Side-chain replacements in a minibinder against a putative PDDEXK endonuclease

The starting design is a 93-residue minibinder that lays its third strand against a strand of the target, with its first helix covering the neighbouring, largely hydrophobic surface. The target is a putative PDDEXK endonuclease from Endozoicomonas, possibly a single domain of that protein. All structures and outcomes here come from computational prediction and have not been tested experimentally.

Target sequence: MSINSRQKGAAAEREFCKELLSLADIKLVRNLEQTRSGGFDLIPENQAQAQSWPWAIEVKRYASVTDSKIHGWLKQAVEQAELADKTPVLAYRADRQEWKVMLPVGQWNITPVPRGVEAYQWVTVDMGLASVVLAGSLNLQTTESMHRR

Starting binder sequence: MAKYRVEAESFNPKGGLSIYVRLKKKESGGETRPAEARLHSLEALSEEELDEIFERIAHLLVSALGPDEGTEEIAEEIAEALREEYRRLRRRR

Here is the predicted structure of the unmutated complex.
């Protein structure tokens, strides 16, 4: 990974966080203490919020976006979320397009279920709906902590 | 549901069925920002799983309207509309 790629990734994260702050009044910052997993976790600056923050957000900003790229980014997001014991989220944006956010809505009770991307029912939403979902975790325990049992 | 319109459109470029769904609210002077979602890979799901997902998506869409506007009754109406749209679209495949 080049230095330019790292700088572009940080800029993309700042852009995403600025949008989320504007929409939901949540200030996410890069967690510099967790740099070993190939990126910085985005966590609330507020300590109480950060302790209950369940999302591992992977952010991608590219000139163009294809289904093949999205699938690769989802795989990366799932891998990073599993390492952090969090729920995966993918935010991506192509040039001249709005942000799109892919969120799990629930998990399938399908057995045997492969781990990874297929373990989740994905929904793609705009930033407005995403801001509601992401902020909702701070006021209410979500149901995704309960698995198929 | 006179104030709301559910728009659903099948999107299937690679053999997976997805539904793009949009909830619009009409008010005097214009529309509020739509709540919208794209559900992926729906044909892999059983009828029971589809019912559960449509209920969850309906509640998610309603949550974007704000606490004063989101009600269980509206969510139930959206979920039923999604189920009807899915049945209609699936019969064309």
């Amino acid at each position: 990974m080049s230095i330019n790629s790292r700088q572009k990734g940080a800029a993309a994260e700042r852009e995403f966080c600025k949008e989320l702050l504007s929409l939901a009044d949540i200030k996410l910052v890069r967690n510099l203490e967790q740099t070993r997993s190939g990126g910085f976790d985005l966590i609330p600056e507020n300590q109480a919020q950060a302790q209950s923050w369940p999302w591992a957000i992977e952010v991608k900003r590219y000139a163009s976006v294809t289904d093949s790229k999205i699938h690769g980014w989802l795989k990366q997001a799932v891998e990073q979320a599993e390492l952090a014991d969090k729920t995966p989220v993918l935010a991506y944006r192509a040039d001249r397009q709005e942000w799109k956010v892919m969120l799990p809505v629930g998990q399938w009770n399908i057995t045997p279920v492969p781990r990874g991307v297929e373990a989740y029912q994905w929904v793609t939403v705009d930033m407005g709906l995403a801001s509601v979902v992401l902020a909702g975790s701070l006021n209410l325990q979500t149901t995704e902590s309960m698995h198929r049992r | 549901m006179a104030k709301y319109r559910v728009e659903a459109e099948s999107f299937n470029p690679k053999g997976g069925l997805s539904i793009y769904v949009r909830l619009k609210k009409k008010e005097s002077g214009g529309e509020t920002r739509p709540a919208e979602a794209r559900l992926h890979s729906l044909e892999a799901l059983s009828e029971e799983e589809l019912d559960e997902i449509f209920e969850r998506i309906a509640h998610l869409l309603v949550s974007a309207l704000g606490p004063d506007e989101g009600t269980e009754e509206i969510a139930e109406e959206i979920a039923e509309a999604l189920r009807e749209e899915y049945r209609r679209l699936r019969r064309r495949r």

On the binder's third strand, R38 forms a main-chain hydrogen bond with target T124. Binder H40 rests against target M102, W122 and V123 and hydrogen-bonds with Q121 and T124. Loop residue L45 and helix residues E49 and I53 gather around target W108, with I53 also reaching Q121. Further along the helix, R56 meets target V105, I57 meets V123, L60 meets L129 and V133, and A64 meets L129.

Each candidate carries one replacement in the binder and is compared with the template, meaning the best design so far. The template changes only where stated.

The first candidate carries R33L, in a binder loop where the arginine has no lasting contact with the target. The predicted hold on the target is tighter, and R33L enters the template. The leucine makes no lasting contact either, so the interface does not explain the gain.

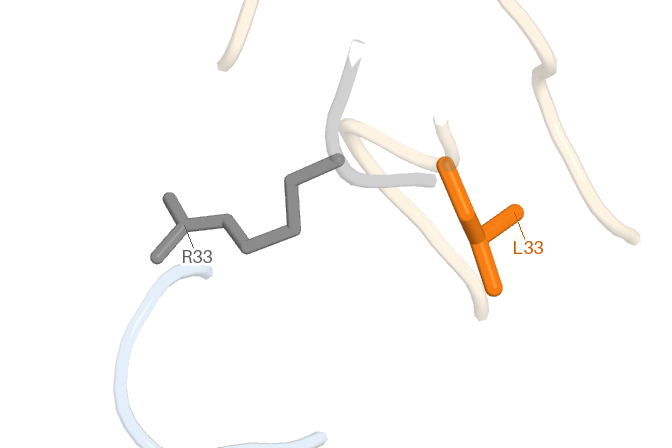
R33L, with no target residue near enough to draw; close-ups show the old side chain in gray, the new in orange and target residues in blue. Dashes in these pictures mark polar contacts in a single prediction; the text follows the consensus of the predictions, so the two can differ.

Next is I53Q, at a helix isoleucine that in this template lies against target Q121. The binder bearing it is predicted to underperform the template. The glutamine only grazes target V105 and Q121. Binder A35 gains contact with L129, but H40 loses its backbone hydrogen bond to Q121. A flexible, polar side chain probably fills this space less well than a branched hydrophobic one.

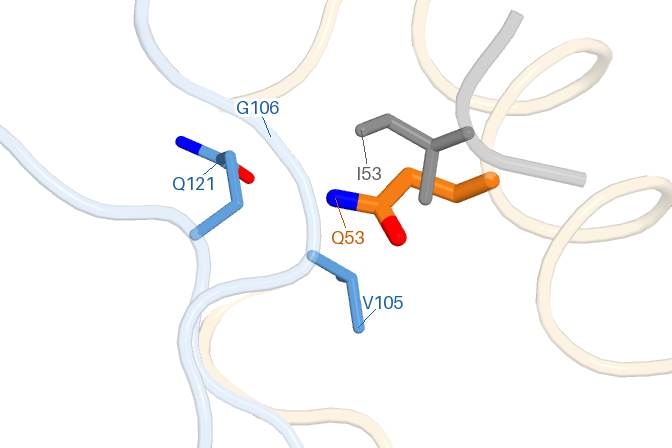
I53Q with target V105, G106 and Q121.

A37L replaces a third-strand alanine that lightly touches target V123, T124 and V125. Introducing it raises the predicted affinity, and it joins R33L in the template. The leucine keeps those light contacts and extends to target L129, while packing is lost between binder H40 and T124, R56 and V105, and I57 and V123. The larger side chain may help fill the hydrophobic space between the target's strand and helix, although the contacts alone show no clear net gain.

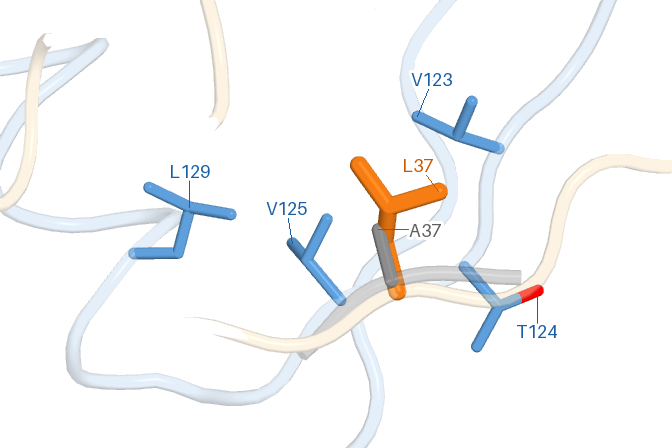
A37L with target V123, T124, V125 and L129.

I53Q is then made in the updated template, where the isoleucine still rests on target Q121. The modelled hold is much looser. The binder can no longer be placed on the target with confidence, so no new contacts can be read. Both results for this replacement suggest that the position needs nonpolar packing.

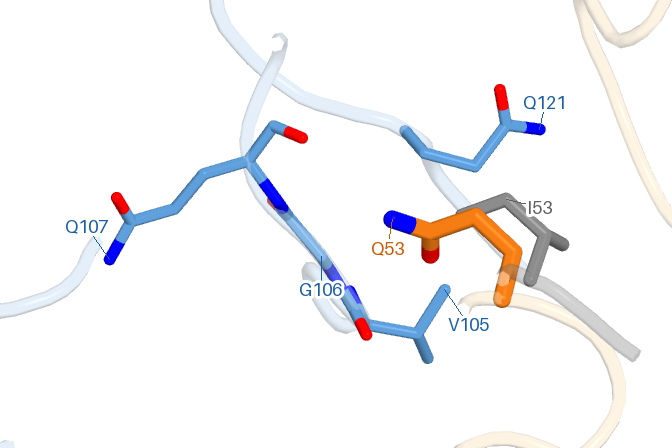
I53Q with target V105, G106, Q107 and Q121.

A35S alters a third-strand alanine that just reaches target L129. This candidate is predicted to fall far below the template. The serine brushes target D126 instead, while binder L37 and I57 gain packing on V123, and I53 on V105. A hydroxyl may be poorly suited to the edge of a hydrophobic patch, but these modest shifts do not account for so large a loss.

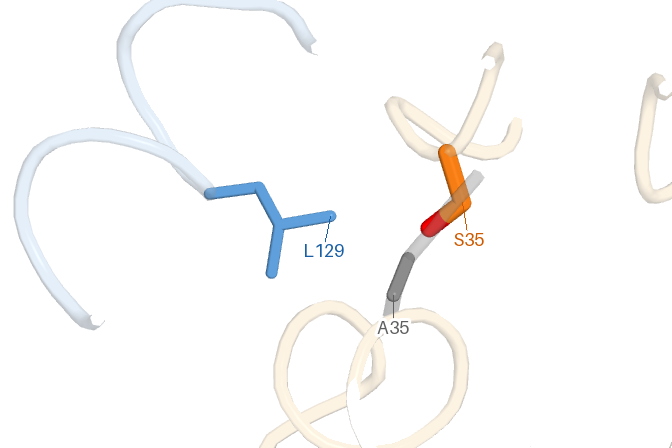
A35S with target L129.

L39R replaces a third-strand leucine that sits against target Q121 and V123. It sharply lowers the predicted affinity, and no reliable arrangement of the complex emerges. Arginine brings a long, charged side chain to a spot beside a valine, where the cost of shedding water would probably go unrepaid.

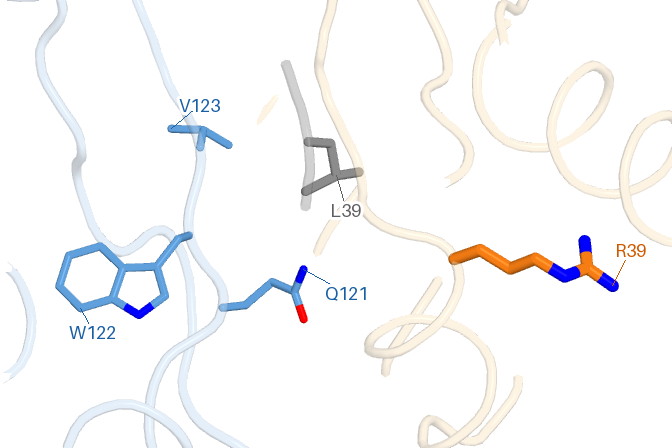
L39R, overlaid on the template's pose, with target Q121, W122 and V123.

E36R reverses the charge of a third-strand glutamate that has only marginal contact with target L129. The computed hold is far weaker, and the binder's position becomes uncertain. The glutamate's slight contact does not explain this. An effect on the binder's own strand or charge balance is possible.

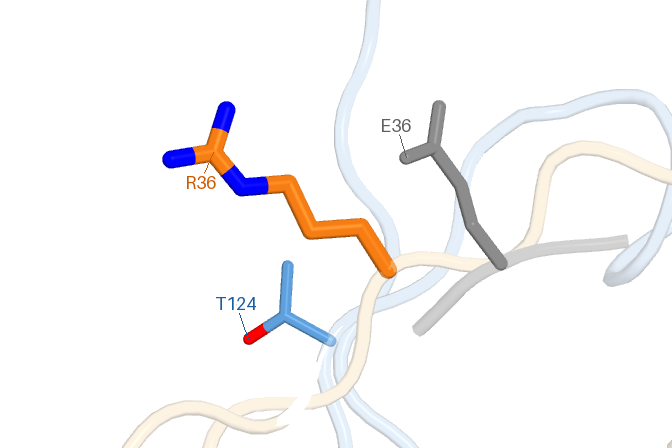
E36R, overlaid on the template's pose, with target T124.

K14D is also a charge reversal, at a binder loop lysine with no persistent target contact. The binder bearing it is predicted to do much worse than the template. The aspartate likewise stays clear of the target, but binder H40 loses a main-chain hydrogen bond that it makes with target W122 in the template. Any effect is presumably indirect, perhaps through the shape of the loop.

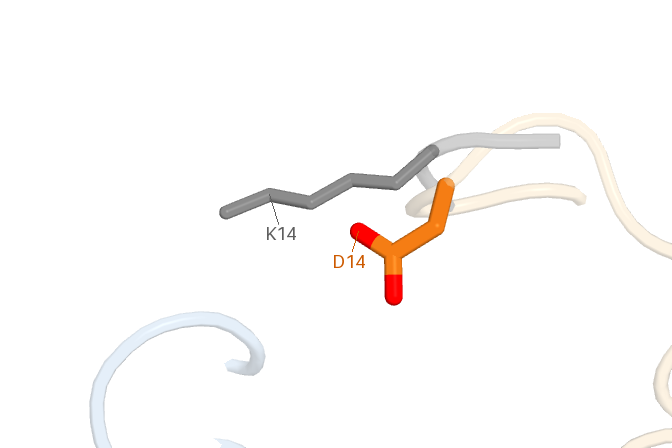
K14D, with no target residue close enough to be drawn.

L39F puts an aromatic ring in place of the strand leucine that contacts target Q121 and V123. Introducing it greatly reduces the expected affinity and leaves no dependable model of the complex. Phenylalanine is hydrophobic, so charge cannot be the only difficulty at this position. The size and shape of the side chain probably matter too.

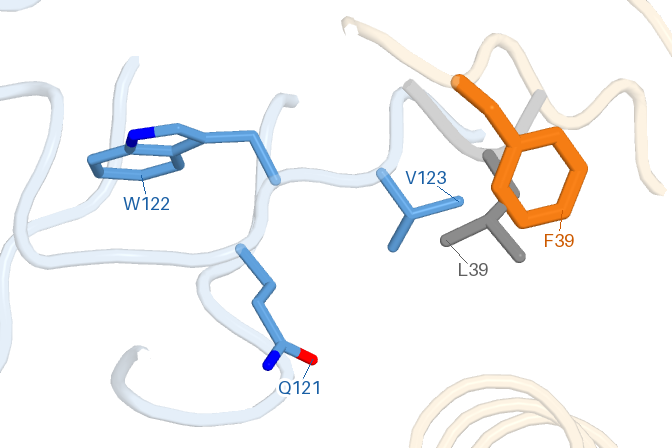
L39F with target Q121, W122 and V123.

L60Y replaces the binder helix leucine that rests on target L129. The predicted hold is much looser, and the binder finds no well-defined position. Tyrosine is bulkier and less pliable than leucine and ends in a hydroxyl, any of which could be awkward against this aliphatic surface.

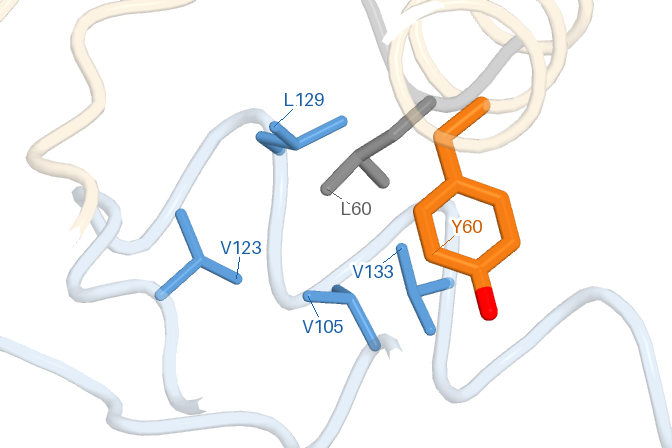
L60Y with target V105, V123, L129 and V133.

H40F changes the binder's most extensively connected residue. This strand histidine lies against target M102, W122 and V123, makes backbone hydrogen bonds with Q121 and W122, and hydrogen-bonds to T124. The candidate is predicted to underperform the template by a wide margin.

The phenylalanine retains only the bond to Q121 and the packing on W122, and the binder shifts. Its strand slips by two residues, so that E36 pairs with target T124 in place of R38, and R38 pairs with W122. Histidine probably helps set this alignment by offering both a flat ring and hydrogen-bonding nitrogens, whereas phenylalanine offers only the ring.

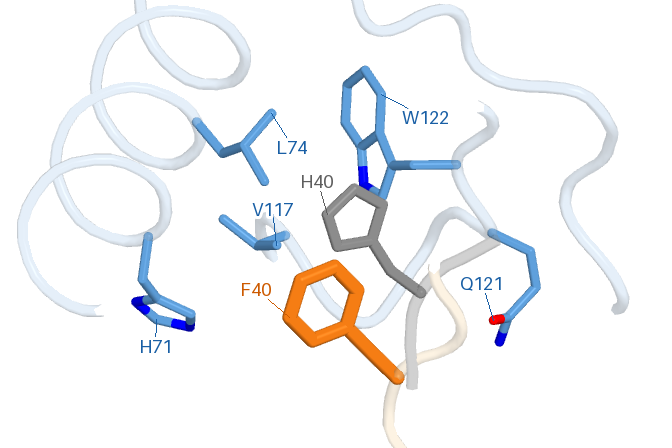
H40F, with the old binder overlaid on the new pose, and target H71, L74, V117, Q121 and W122.

L39E places an acid at the strand position where leucine meets target Q121 and V123. It lowers the predicted affinity steeply, and the complex cannot be modelled with confidence. With both charges and an aromatic ring faring poorly, the site appears to favor a nonpolar side chain of about leucine's size.

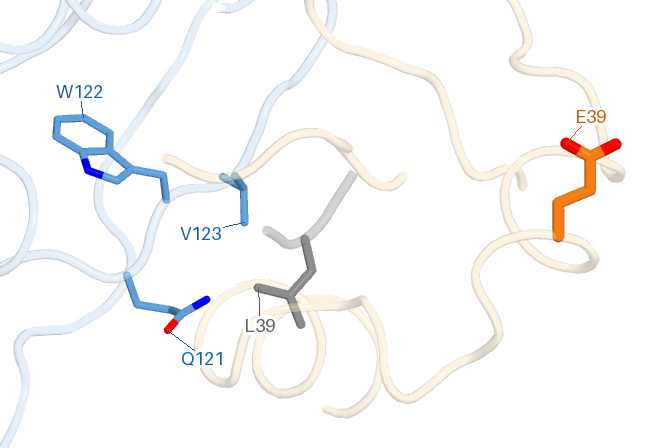
L39E, overlaid on the template's pose, with target Q121, W122 and V123.

R56L replaces a helix arginine that in this template donates a hydrogen bond to the backbone of target V105. The modelled hold is neither appreciably tighter nor looser, and the template keeps R56. The leucine lies against V105, so a hydrophobic contact seems to make up for the lost polar one.

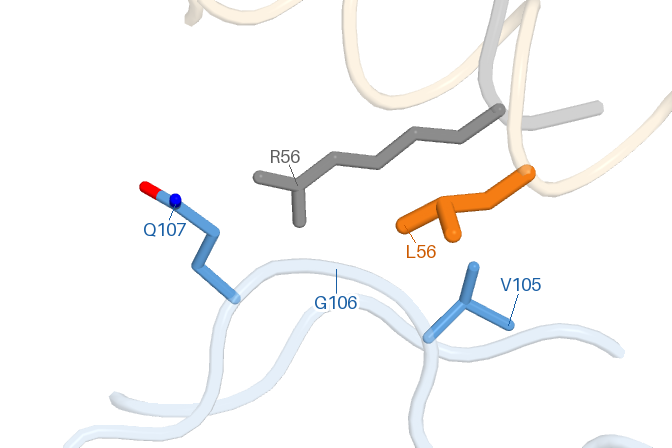
R56L with target V105, G106 and Q107.

L60F returns to the helix leucine in contact with target L129. The binder bearing it is predicted to perform far below the template, and its placement is unreliable. Since phenylalanine lacks tyrosine's hydroxyl and fares poorly too, the bulk and rigidity of the ring are the likelier cause in both cases.

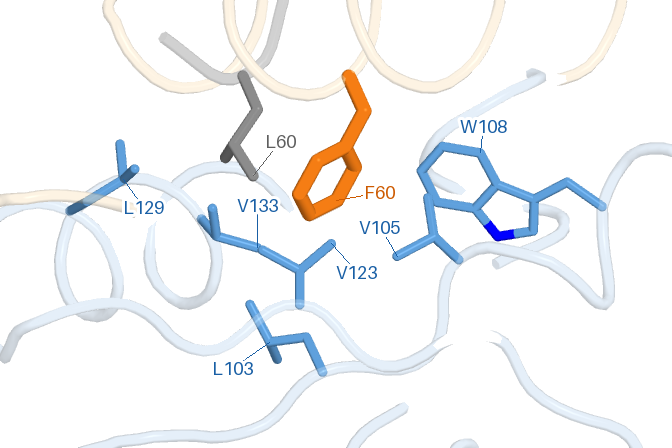
L60F with target L103, V105, W108, V123, L129 and V133.

R38I replaces the third-strand arginine whose main chain pairs with target T124. Introducing it raises the predicted affinity, and it is added to the template. The isoleucine preserves that pairing. Elsewhere, binder S41 gains a backbone hydrogen bond to target Q121 and I53 gains packing on W108, although E36 comes close to the like-charged target D126. Beta-branched residues favor extended conformations, so isoleucine may steady the strand that pairs with the target.

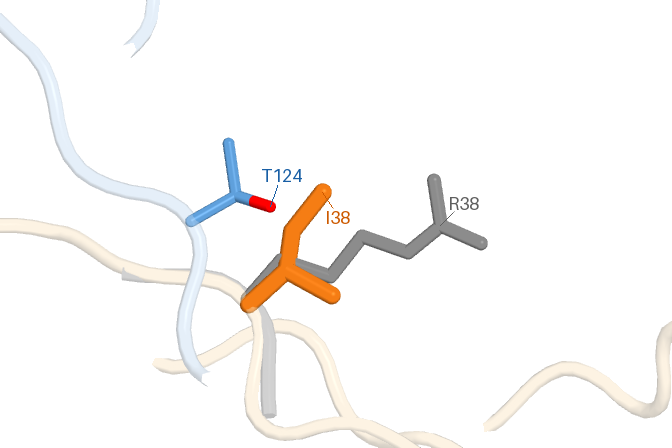
R38I with target T124.

A64Q lengthens a binder helix alanine that now only skims target L129. The computed hold is much weaker. The glutamine does pack against L129, and binder E36 moves away from D126, but H40 loses contact with target M102. The longer, polar side chain may nudge the binder out of position, at a cost greater than the added contact returns.

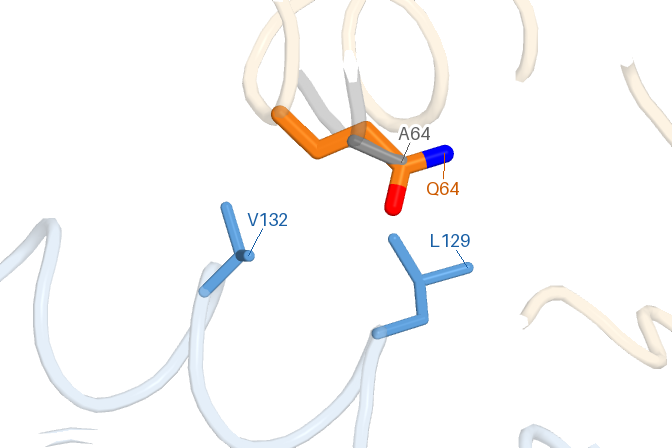
A64Q with target L129 and V132.

L39F is made in the template containing I38, where the leucine rests on target V123. This candidate is predicted to underperform the template greatly. The ring makes only glancing contact with target W122 and V123. Binder L37 gains packing on L129, while H40 loses it on M102. The larger side chain thus packs less well than leucine, again suggesting a mismatch of shape.

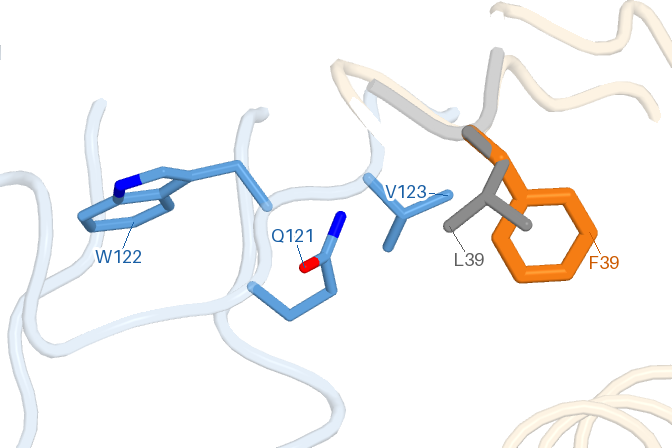
L39F with target Q121, W122 and V123.

The best design overall combines R33L, A37L and R38I. It is predicted to bind far better than the starting design, and its interface is modelled with confidence.

Final binder sequence: MAKYRVEAESFNPKGGLSIYVRLKKKESGGETLPAELILHSLEALSEEELDEIFERIAHLLVSALGPDEGTEEIAEEIAEALREEYRRLRRRR

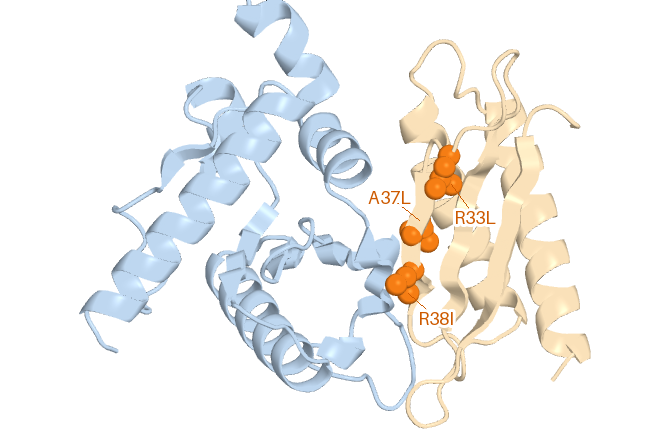
The final complex, with the target in pale blue, the binder in pale orange and the side chains that differ from the start as orange spheres.

For this target, the predictions favor a binder strand paired with target Q121 to T124 through backbone hydrogen bonds from positions 38, 40 and 41. Isoleucine is preferred to arginine at 38, and leucine to alanine at 37. Position 39 suits leucine against target V123, and position 40 suits histidine, which both packs and hydrogen-bonds. Beside the strand, the models favor aliphatic helix residues, with I53 against target W108 and Q121 and L60 against L129. Binder I57 on V105, and L45 and E49 on W108, complete the interface but were not varied. Position 56 accepts either arginine or leucine, and alanine is preferred at 35 and 64, near target L129.

The predictions disfavor aromatic rings at binder positions 39 and 60, phenylalanine at 40, either charge at 39, and the polar residues tried at 35, 53 and 64. They also disfavor the charge reversals at 14 and 36 and favor leucine at 33, for reasons that direct contacts with the target do not reveal.